# Recognition of ribosomal protein bS20 by an antibody Fv

The starting design is an antibody Fv that lies across a largely helical, basic surface of the small ribosomal subunit protein bS20 from Actinomycetes.

Target sequence: MANIKSQKKRVLTNEKRRQRNQAIRSAVRTEIRKFREAVASGDKAAAEAQLRVASRAMDKAVTKGVFHRNNGANKKSKMANAFNKMS

Starting design: VH: QVQLQESGAGLVKPSETLSLTCGVAGGSISSYFWSWIRQPPGKGLEWIGEITYGGFTNYNPSLKSRVTISVDTSKSQFSLKLSSVTAADTAVYYCARPLSGSAPLFSPYYWGQGTLVTVSS VL: DIQMTQSPSILSASVGDRVTITCRASQSIDGDLAWYQQKPGKAPTLVIYDADKLVSGVPSRFSGTESGTEFTLTISSLQPDDFATYYCQQSDFDTSTFGQGTKLEIK

Predicted complex (target, then binder):
Amino acid sequence: MANIKSQKKRVLTNEKRRQRNQAIRSAVRTEIRKFREAVASGDKAAAEAQLRVASRAMDKAVTKGVFHRNNGANKKSKMANAFNKMS
Amino acid sequence: QVQLQESGAGLVKPSETLSLTCGVAGGSISSYFWSWIRQPPGKGLEWIGEITYGGFTNYNPSLKSRVTISVDTSKSQFSLKLSSVTAADTAVYYCARPLSGSAPLFSPYYWGQGTLVTVSS
Amino acid sequence: DIQMTQSPSILSASVGDRVTITCRASQSIDGDLAWYQQKPGKAPTLVIYDADKLVSGVPSRFSGTESGTEFTLTISSLQPDDFATYYCQQSDFDTSTFGQGTKLEIK
Repeated sequence: MANIKSQKKRVLTNEKRRQRNQAIRSAVRTEIRKFREAVASGDKAAAEAQLRVASRAMDKAVTKGVFHRNNGANKKSKMANAFNKMS
Repeated sequence: QVQLQESGAGLVKPSETLSLTCGVAGGSISSYFWSWIRQPPGKGLEWIGEITYGGFTNYNPSLKSRVTISVDTSKSQFSLKLSSVTAADTAVYYCARPLSGSAPLFSPYYWGQGTLVTVSS
Repeated sequence: DIQMTQSPSILSASVGDRVTITCRASQSIDGDLAWYQQKPGKAPTLVIYDADKLVSGVPSRFSGTESGTEFTLTISSLQPDDFATYYCQQSDFDTSTFGQGTKLEIK
């Protein structure tokens, strides 16, 4: 009885965590897509603003354990380099 | 309706430079990443790189040292140069653009018909 | 770099079958995931974008899913027109990677 109830609670808690992590990944992707969109349009001011927003979203996702810190740092560096290549 | 057309020499000698042009008709070339993708006969797709109307490029890291993608805004064209070719560069080459006004801004949707480039002596 | 591992390489199936093709990313992706259909001698055709969004005009028997680093393309009731090679593609903001492809053959 206790094992079945405890097992059901663990399944629900794992499902909630998976949904939260997927939502965090989706939110990060949205901000990175907006950055790429600004780059594609050549709008450097929009790209600069969005670089900050996307970088912060990645930092938050790393803090929550959704992305490894090395992956987060690498992505931020790539976005910054892309922005610096815009003329 | 957007149409893409690859053109260029179908035969290139080893160690020379492969050169292709994609002509763009029926739409604006601004606000997109324009892609080159290739497919060796009987093999899978390989992304080569992309360019924006303003000249911003991204390249496949494995090809980066040999690839140049450029844009000619006055002719609505973008082009591919691949230097120091070998038989491994024999492939069908496609140019492509993502779908507009929706989520897949970066997933190729409009493709040219493709052009085979053979690297042979 | 994000590697996309597609499986199976070859899938033999009959008309009416439900088939599933899988792509697995080497790490969490922060870009788009797309599925393409390619018939011999033709350019690829986009079927699914953003992991689970159906391209307008593509039959509703096609669907896509995402769970963590695993992505699937499912055809619920295989039709003769569906025998083709399928590719997944991950599109990051600065790179893009195709899976190796799955050839869907008639059994």

Numbering is sequential along each chain rather than by an antibody convention. Antibody residues are marked VH or VL, and all others belong to the target.

Salt bridges join VH Glu50 to Arg36, VL Asp32 and VL Asp50 to Arg33, VL Glu66 to Arg29, and VL Asp30 and VL Asp92 to Lys75. VL Phe93 sits between helices, while VH Phe33, VH Phe56 and VH Phe106 cover neighboring surface.

All structures here are models, and each stated effect on binding comes from calculation rather than measurement. Every mutant is made from and compared with the current lead, initially the starting design.

## 1. VH positions 50 and 52

In CDR-H2, VH glutamate 50, paired with Arg36, and VH threonine 52, resting on Ala40, both change to arginine. The pair is predicted to be strongly deleterious and is discarded. No reliable binding geometry emerges. Replacing a salt bridge with positive charges near Arg36 probably causes repulsion, though added bulk may also matter.

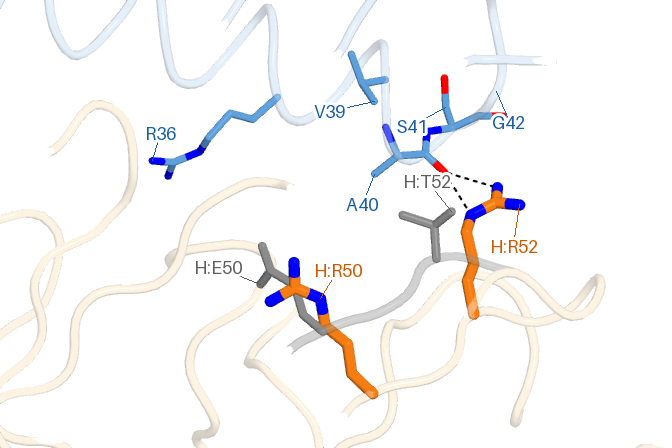
VH Glu50 and VH Thr52 (gray) mutated to arginine (orange), with target residues including Arg36, Val39 and Ala40 (blue). These views use one predicted model apiece and draw its polar contacts as dashes; the text goes by what most predictions agree on, which may be fewer bonds.

## 2. VH positions 52 and 106

The mutations are VH threonine 52 to serine, beside Ala40, and VH phenylalanine 106 to tryptophan, where CDR-H3 meets Arg33 and Arg36. Their effect is predicted to be neutral, so the current lead stands. Serine still touches Ala40, tryptophan additionally reaches Ile32, and VH Pro104 meets Arg33. Both sites appear to tolerate conservative changes.

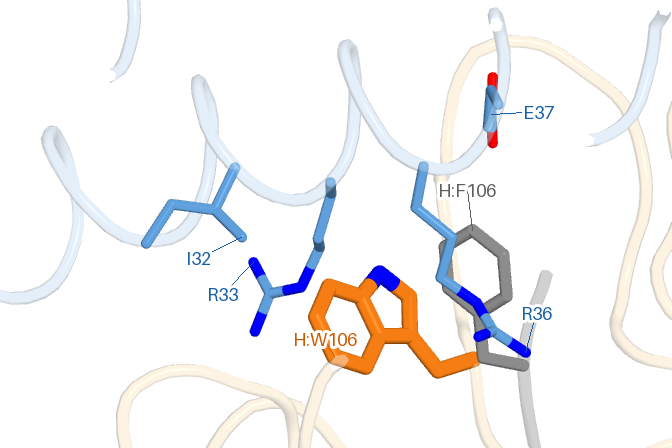
VH Phe106 to tryptophan, with Ile32, Arg33, Arg36 and Glu37.

## 3. VH position 58 and VL position 93

This mutant changes VH asparagine 58, which grazes Arg36 and Lys85, and VL phenylalanine 93 to tryptophan. The latter, in CDR-L3, contacts Ile32, Phe35, Arg36, Lys75, Lys78 and Met79. The mutant is expected to be a much weaker binder and is dropped. It cannot be placed confidently on the target; crowding is plausible, but either tryptophan could be responsible.

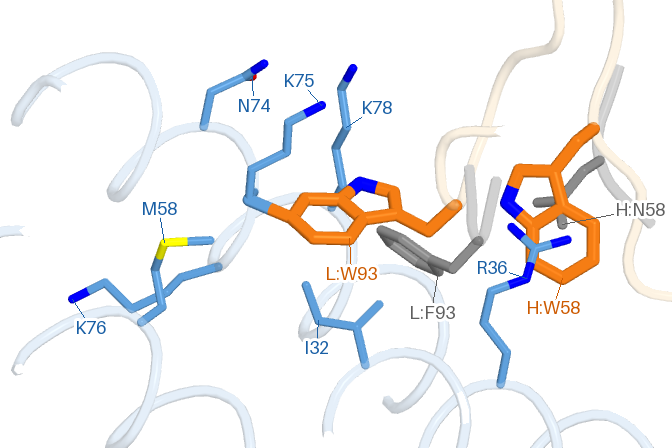
VH Asn58 and VL Phe93 to tryptophan, with target residues including Ile32, Arg36, Lys75 and Lys78.

## 4. VL positions 28 and 93

VL phenylalanine 93 to tryptophan, between the helices, now accompanies VL serine 28 to tyrosine, a CDR-L1 site without lasting contact. The combination is predicted to be neutral and is not retained. Tryptophan trades Lys75 and Met79 for Ala82, tyrosine brushes Asn71, and VH Phe106 leaves Arg33. Because the larger ring fits here, VH Trp58 becomes the likelier cause of the preceding loss.

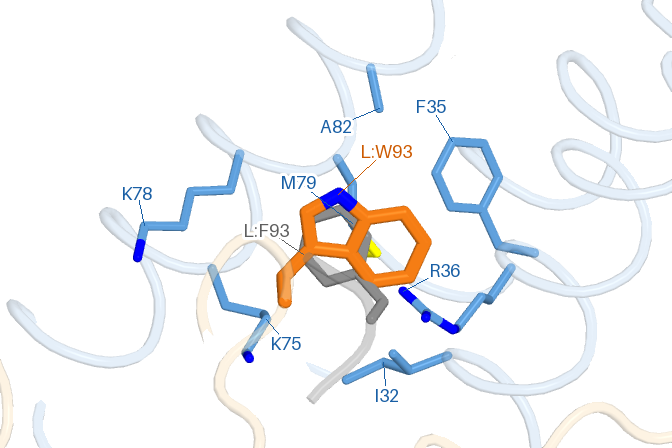
VL Phe93 to tryptophan, among Ile32, Phe35, Arg36, Lys75, Lys78, Met79 and Ala82.

## 5. VL positions 29 and 32

CDR-L1 receives VL isoleucine 29 to valine, where the backbone hydrogen-bonds to Arg29, and VL aspartate 32 to proline, at a salt bridge with Arg33. The predicted effect is neutral, and neither mutation is kept. Valine preserves the backbone bond, while proline makes no persistent contact. The lost bridge may be dispensable because VL Asp50 also pairs with Arg33.

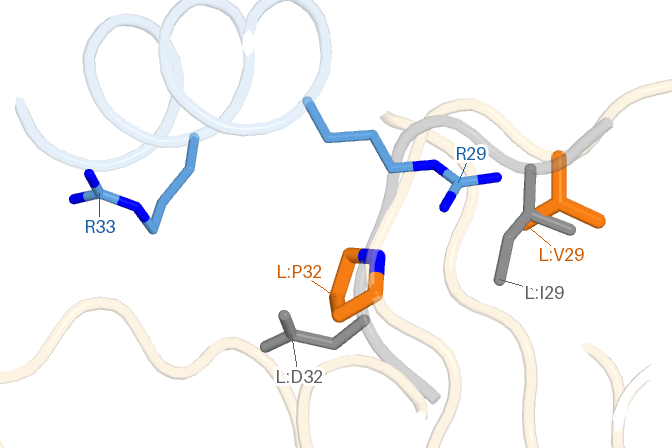
VL Ile29 to valine and VL Asp32 to proline, with Arg29 and Arg33.

## 6. VH position 33 and VL position 28

VH phenylalanine 33 to aspartate alters the CDR-H1 contact with Arg36, Val39 and Ala40, while VL serine 28 to methionine alters an unengaged site. Predicted to be strongly deleterious, the pair is rejected. The model yields no dependable complex. A short carboxylate probably cannot replace a ring on this partly nonpolar patch, even with Arg36 nearby.

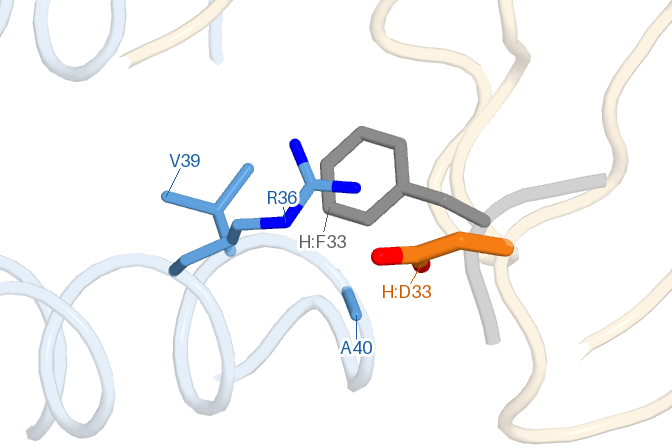
VH Phe33 to aspartate, overlaid on the current lead's pose, with Arg36, Val39 and Ala40.

## 7. VH positions 56 and 98

VH phenylalanine 56 to arginine replaces a CDR-H2 ring lying on Val39, Ala82, Lys85 and Met86. It comes with VH proline 98 to alanine, a CDR-H3 site lacking stable contact. The mutant is expected to be a weaker binder and is set aside. Arginine hydrogen-bonds to the backbones of Ala82 and Lys85 but loses packing against Ala82 and Met86, and VL Asp30 packs less closely against Lys75. Reduced nonpolar contact and repulsion from Lys85 may outweigh the new bonds.

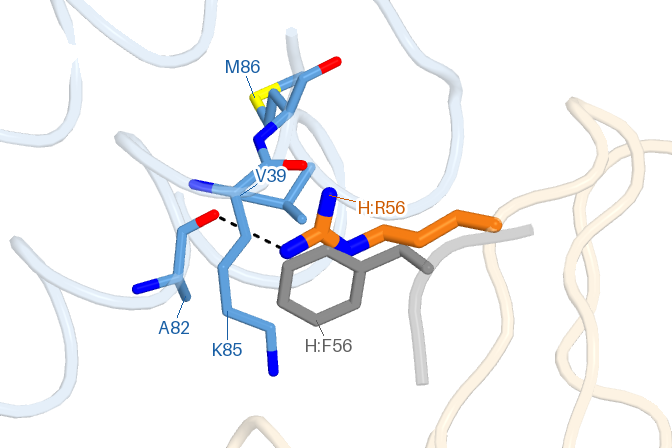
VH Phe56 to arginine, with Val39, Ala82, Lys85 and Met86.

## 8. VH positions 33 and 106

Both rings flanking Arg36 change: VH phenylalanine 33 to glutamate, over Val39 and Ala40, and VH phenylalanine 106 to tyrosine, beside Arg33. A much weaker binder is expected, leaving the current lead in place. The mutant's placement is uncertain. Its resemblance to mutant 6 suggests that acids suit VH position 33 poorly, although the tyrosine may contribute.

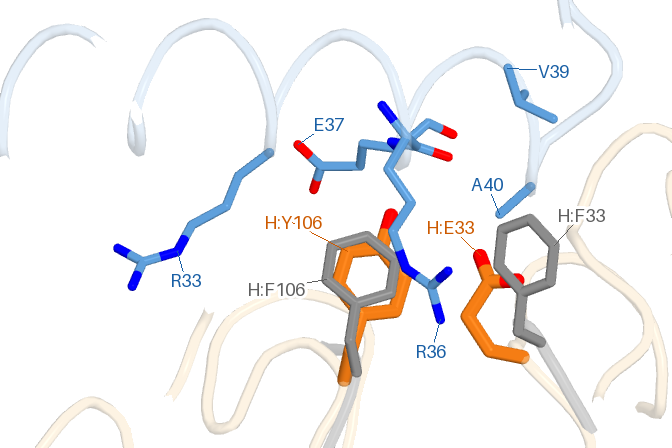
VH Phe33 to glutamate and VH Phe106 to tyrosine, overlaid on the current lead's pose, with Arg33, Arg36, Glu37, Val39 and Ala40.

## 9. VH position 33 and VL position 30

VH phenylalanine 33 to tryptophan enlarges the ring on Arg36, Val39 and Ala40. VL aspartate 30 to glutamate lengthens an acid that touches Ile32 and pairs with Lys75. Together they are predicted to be beneficial, and this mutant becomes the current lead.

Tryptophan retains the packing and hydrogen-bonds to the Arg36 backbone, which a phenyl ring cannot do. Glutamate lies against Met58, Phe67 and Lys75, without the former salt bridge. Arg33 gains contact with VH Pro104 and loses its bridge to VL Asp32. The indole's hydrogen bond is a plausible source of the gain, but is not tested alone.

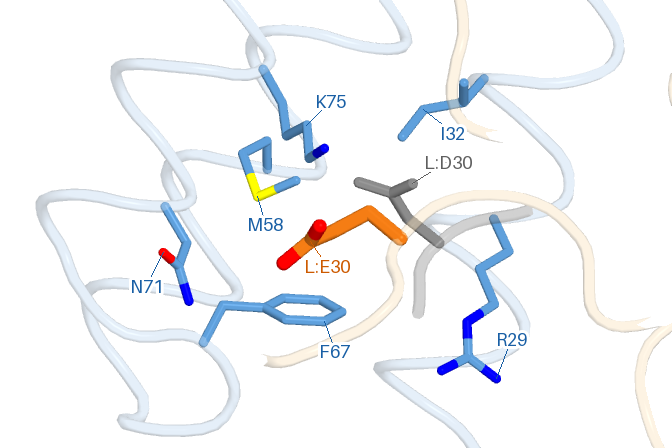
VL Asp30 to glutamate, with Arg29, Ile32, Met58, Phe67, Asn71 and Lys75.

## 10. VH positions 56 and 105

VH phenylalanine 56, now resting on Ala82 and Lys85, changes to lysine, and VH leucine 105, now without a regular partner, to glutamate. The pair is predicted to be strongly deleterious and is not adopted. Lysine only skims Ala82 and Lys85, as glutamate does Arg33, although VL Phe93 gains contact with Lys78 and Met79. Again, a cation near Lys85 seems a poor substitute for nonpolar packing.

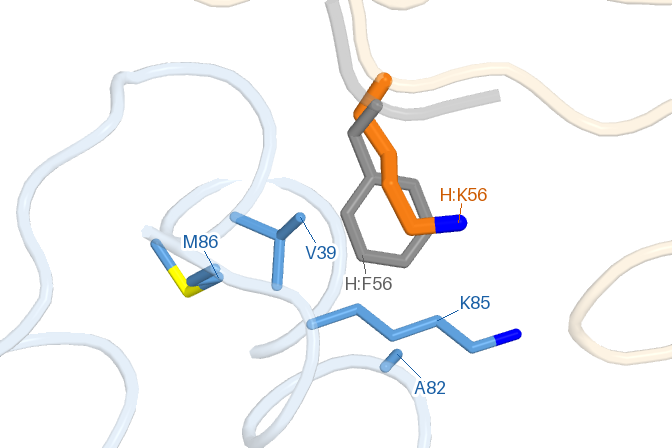
VH Phe56 to lysine, with Val39, Ala82, Lys85 and Met86.

## 11. VH positions 56 and 106

VH phenylalanine 56 to arginine, at Ala82 and Lys85, is combined with VH phenylalanine 106 to threonine, at Arg33 and Arg36. This mutant is expected to be a far weaker binder and is dropped. Arginine merely grazes Val39, threonine disengages, and VH Trp33 loses Arg36 and Val39. Removing both rings apparently shifts VH, and new contacts from CDR-H3 and VL Phe93 do not compensate.

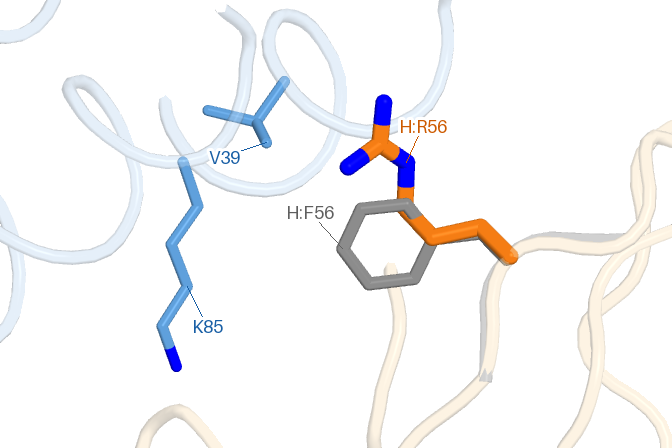
VH Phe56 to arginine, with Val39 and Lys85 and the current lead overlaid on the mutant's pose.

## 12. VH positions 31 and 56

The mutations are VH serine 31 to glycine, where CDR-H1 lightly touches Ala40 and Ser41, and VH phenylalanine 56 to methionine, against Ala82 and Lys85. The result is expected to be a stronger binder and takes over as the current lead.

Glycine forms a backbone-to-backbone hydrogen bond with Ala40, and methionine spans Val39, Ala82, Lys85 and Met86. VL Phe93 gains Lys78 and Met79, while VH Trp33 releases Val39. Glycine may allow a closer approach, and flexible methionine may follow the nonpolar surface better; either could account for the gain.

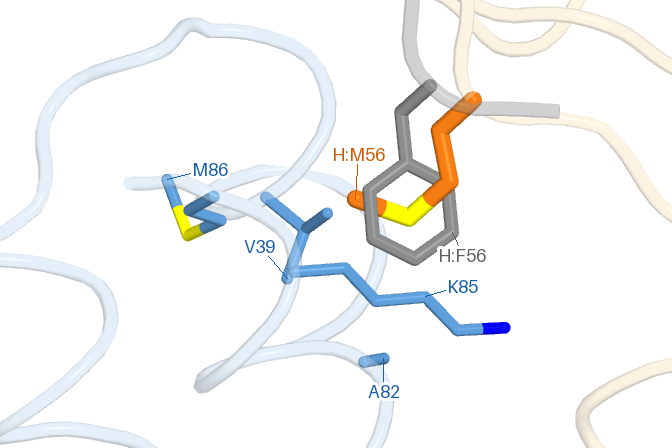
VH Phe56 to methionine, with Val39, Ala82, Lys85 and Met86.

## 13. VL positions 53 and 93

VL lysine 53 to phenylalanine replaces a CDR-L2 hydrogen-bond partner of Ser26. VL phenylalanine 93 to tyrosine adds a hydroxyl amid Phe35, Arg36, Lys75, Lys78, Met79 and Ala82. The pair is predicted to be deleterious and is discarded. The new phenylalanine scarcely reaches Ser26, and tyrosine exchanges Lys75 for Ile32. Other losses include the bond from VL Ile29 to Arg29. Either loosening around Ser26 or burial of the hydroxyl could explain the result.

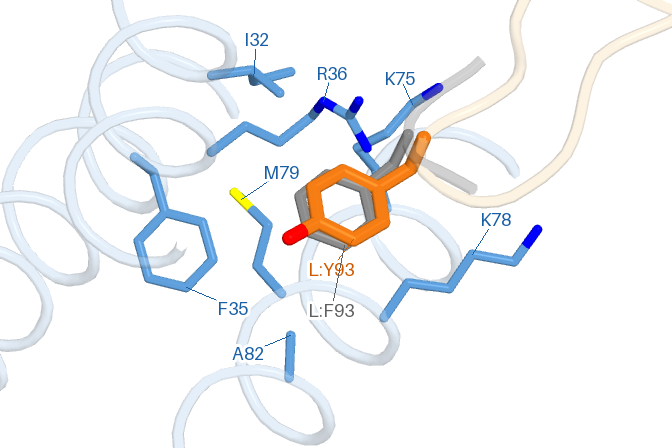
VL Phe93 to tyrosine, with target residues including Ile32, Phe35, Arg36 and Met79.

## 14. VH position 56 and VL position 93

VH methionine 56 to valine shortens the side chain on Val39, Ala82, Lys85 and Met86, and VL phenylalanine 93 to isoleucine replaces the ring between the helices. The changes are predicted to be neutral, and the current lead remains. Both sites lose Ala82, and isoleucine also gives up packing on Phe35 and Arg36 while gaining Ile32. Backbone hydrogen bonds disappear from CDR-H3, but VH Thr57 forms one with Lys85. Nonpolar character seems to matter more than aromaticity at these sites.

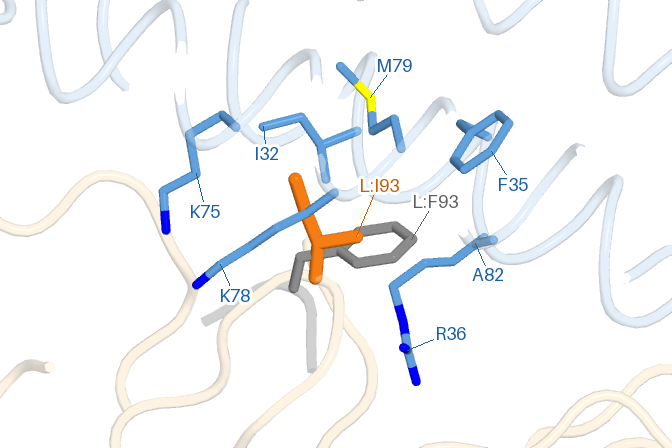
VL Phe93 to isoleucine, with target residues including Ile32, Lys75, Lys78 and Met79.

## 15. VH positions 33 and 56

Two starting residues return: VH tryptophan 33 to phenylalanine, at Arg36, and VH methionine 56 to phenylalanine, on Val39, Ala82, Lys85 and Met86. The reversion is predicted to be deleterious and is not kept. The hydrogen bond to the Arg36 backbone and the Met86 contact vanish, as do bonds from CDR-H3 to Arg33 and Glu37 and from VL Asp50 to Ser26. This suggests that the tryptophan, the methionine or both contribute to the earlier gains.

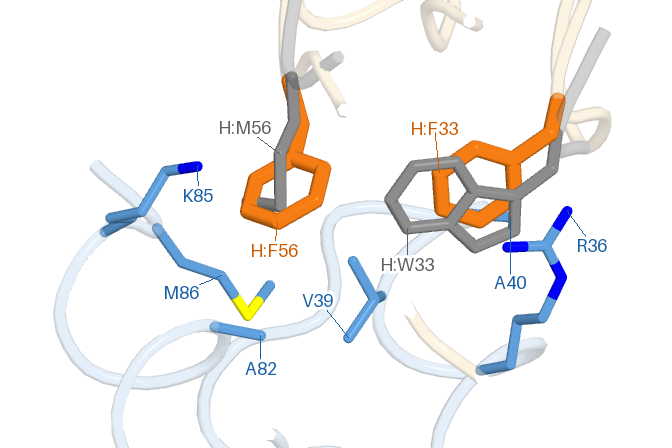
VH Trp33 and VH Met56 to phenylalanine, with Arg36, Val39, Ala40, Ala82, Lys85 and Met86.

## 16. VL positions 30 and 93

VL glutamate 30, which now touches Met58, Phe67 and Asn71 and pairs with Lys75, changes to aspartate, alongside VL phenylalanine 93 to isoleucine between the helices. The predicted effect is neutral, so neither is carried forward. Aspartate contacts Phe67 and Lys75, with a backbone bond to Arg29, and isoleucine sits as in mutant 14. VH Gly31 loses its bond to Ala40 while VH Trp33 regains Val39, so small changes may cancel.

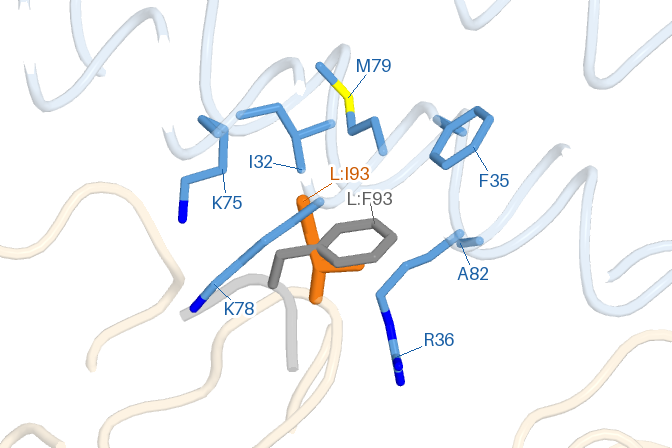
VL Phe93 to isoleucine, among Ile32, Phe35, Arg36, Lys75, Lys78, Met79 and Ala82.

## 17. VH position 105 and VL position 30

VH leucine 105 to serine, at a glancing contact with Arg33, joins VL glutamate 30 to aspartate, at the Lys75 salt bridge. The pair is predicted to be neutral, and the current lead is unchanged. Serine remains marginal, while aspartate keeps the bridge and the contacts with Met58 and Phe67. Either acid appears adequate, which points toward VH Trp33 as the main contributor in mutant 9.

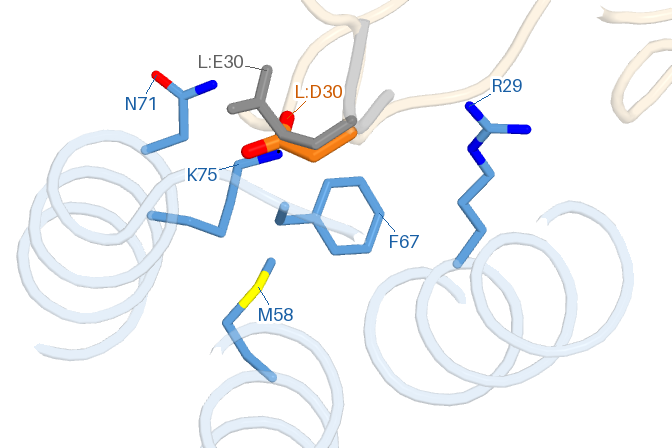
VL Glu30 to aspartate, with Arg29, Met58, Phe67, Asn71 and Lys75.

## The resulting design and the target's preferences

The best design is mutant 12, which differs from the start by VH Gly31, VH Trp33, VH Met56 and VL Glu30. It is expected to be a much stronger binder than the starting Fv, although confidence in its modelled interface is moderate.

Final design: VH: QVQLQESGAGLVKPSETLSLTCGVAGGSISGYWWSWIRQPPGKGLEWIGEITYGGMTNYNPSLKSRVTISVDTSKSQFSLKLSSVTAADTAVYYCARPLSGSAPLFSPYYWGQGTLVTVSS VL: DIQMTQSPSILSASVGDRVTITCRASQSIEGDLAWYQQKPGKAPTLVIYDADKLVSGVPSRFSGTESGTEFTLTISSLQPDDFATYYCQQSDFDTSTFGQGTKLEIK

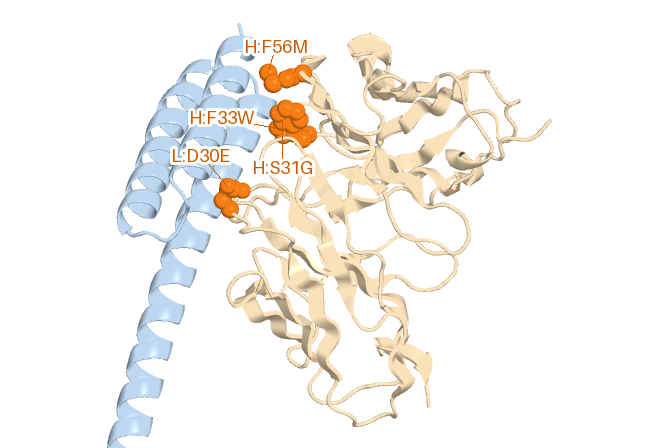
The final complex, with the target pale blue, the Fv pale orange and side chains that differ from the start as orange spheres.

The predictions favor nonpolar packing around Arg36 and the neighboring helix. VH position 33 suits an aromatic ring, preferably tryptophan, which can also bond to the target backbone. VH position 56 suits methionine or valine, VH position 106 phenylalanine or tryptophan, and VL position 93 phenylalanine, isoleucine or tryptophan. Glycine at VH position 31 may help the loop approach Ala40. Because the mutations come in pairs, these individual preferences remain inferences.

Around this core, the models favor acids facing the target's cations: VH Glu50 at Arg36, VL Asp50 at Arg29 and Arg33, framework VL Glu66 at Arg25 and Arg29, and VL positions 30, 92 and 94 at Lys75 or Lys78. Charge matching does not appear to replace packing, however, and the predictions disfavor acids at VH position 33. They also argue against cations at VH position 56, paired arginines at VH positions 50 and 52 and, more tentatively, tryptophan at VH position 58.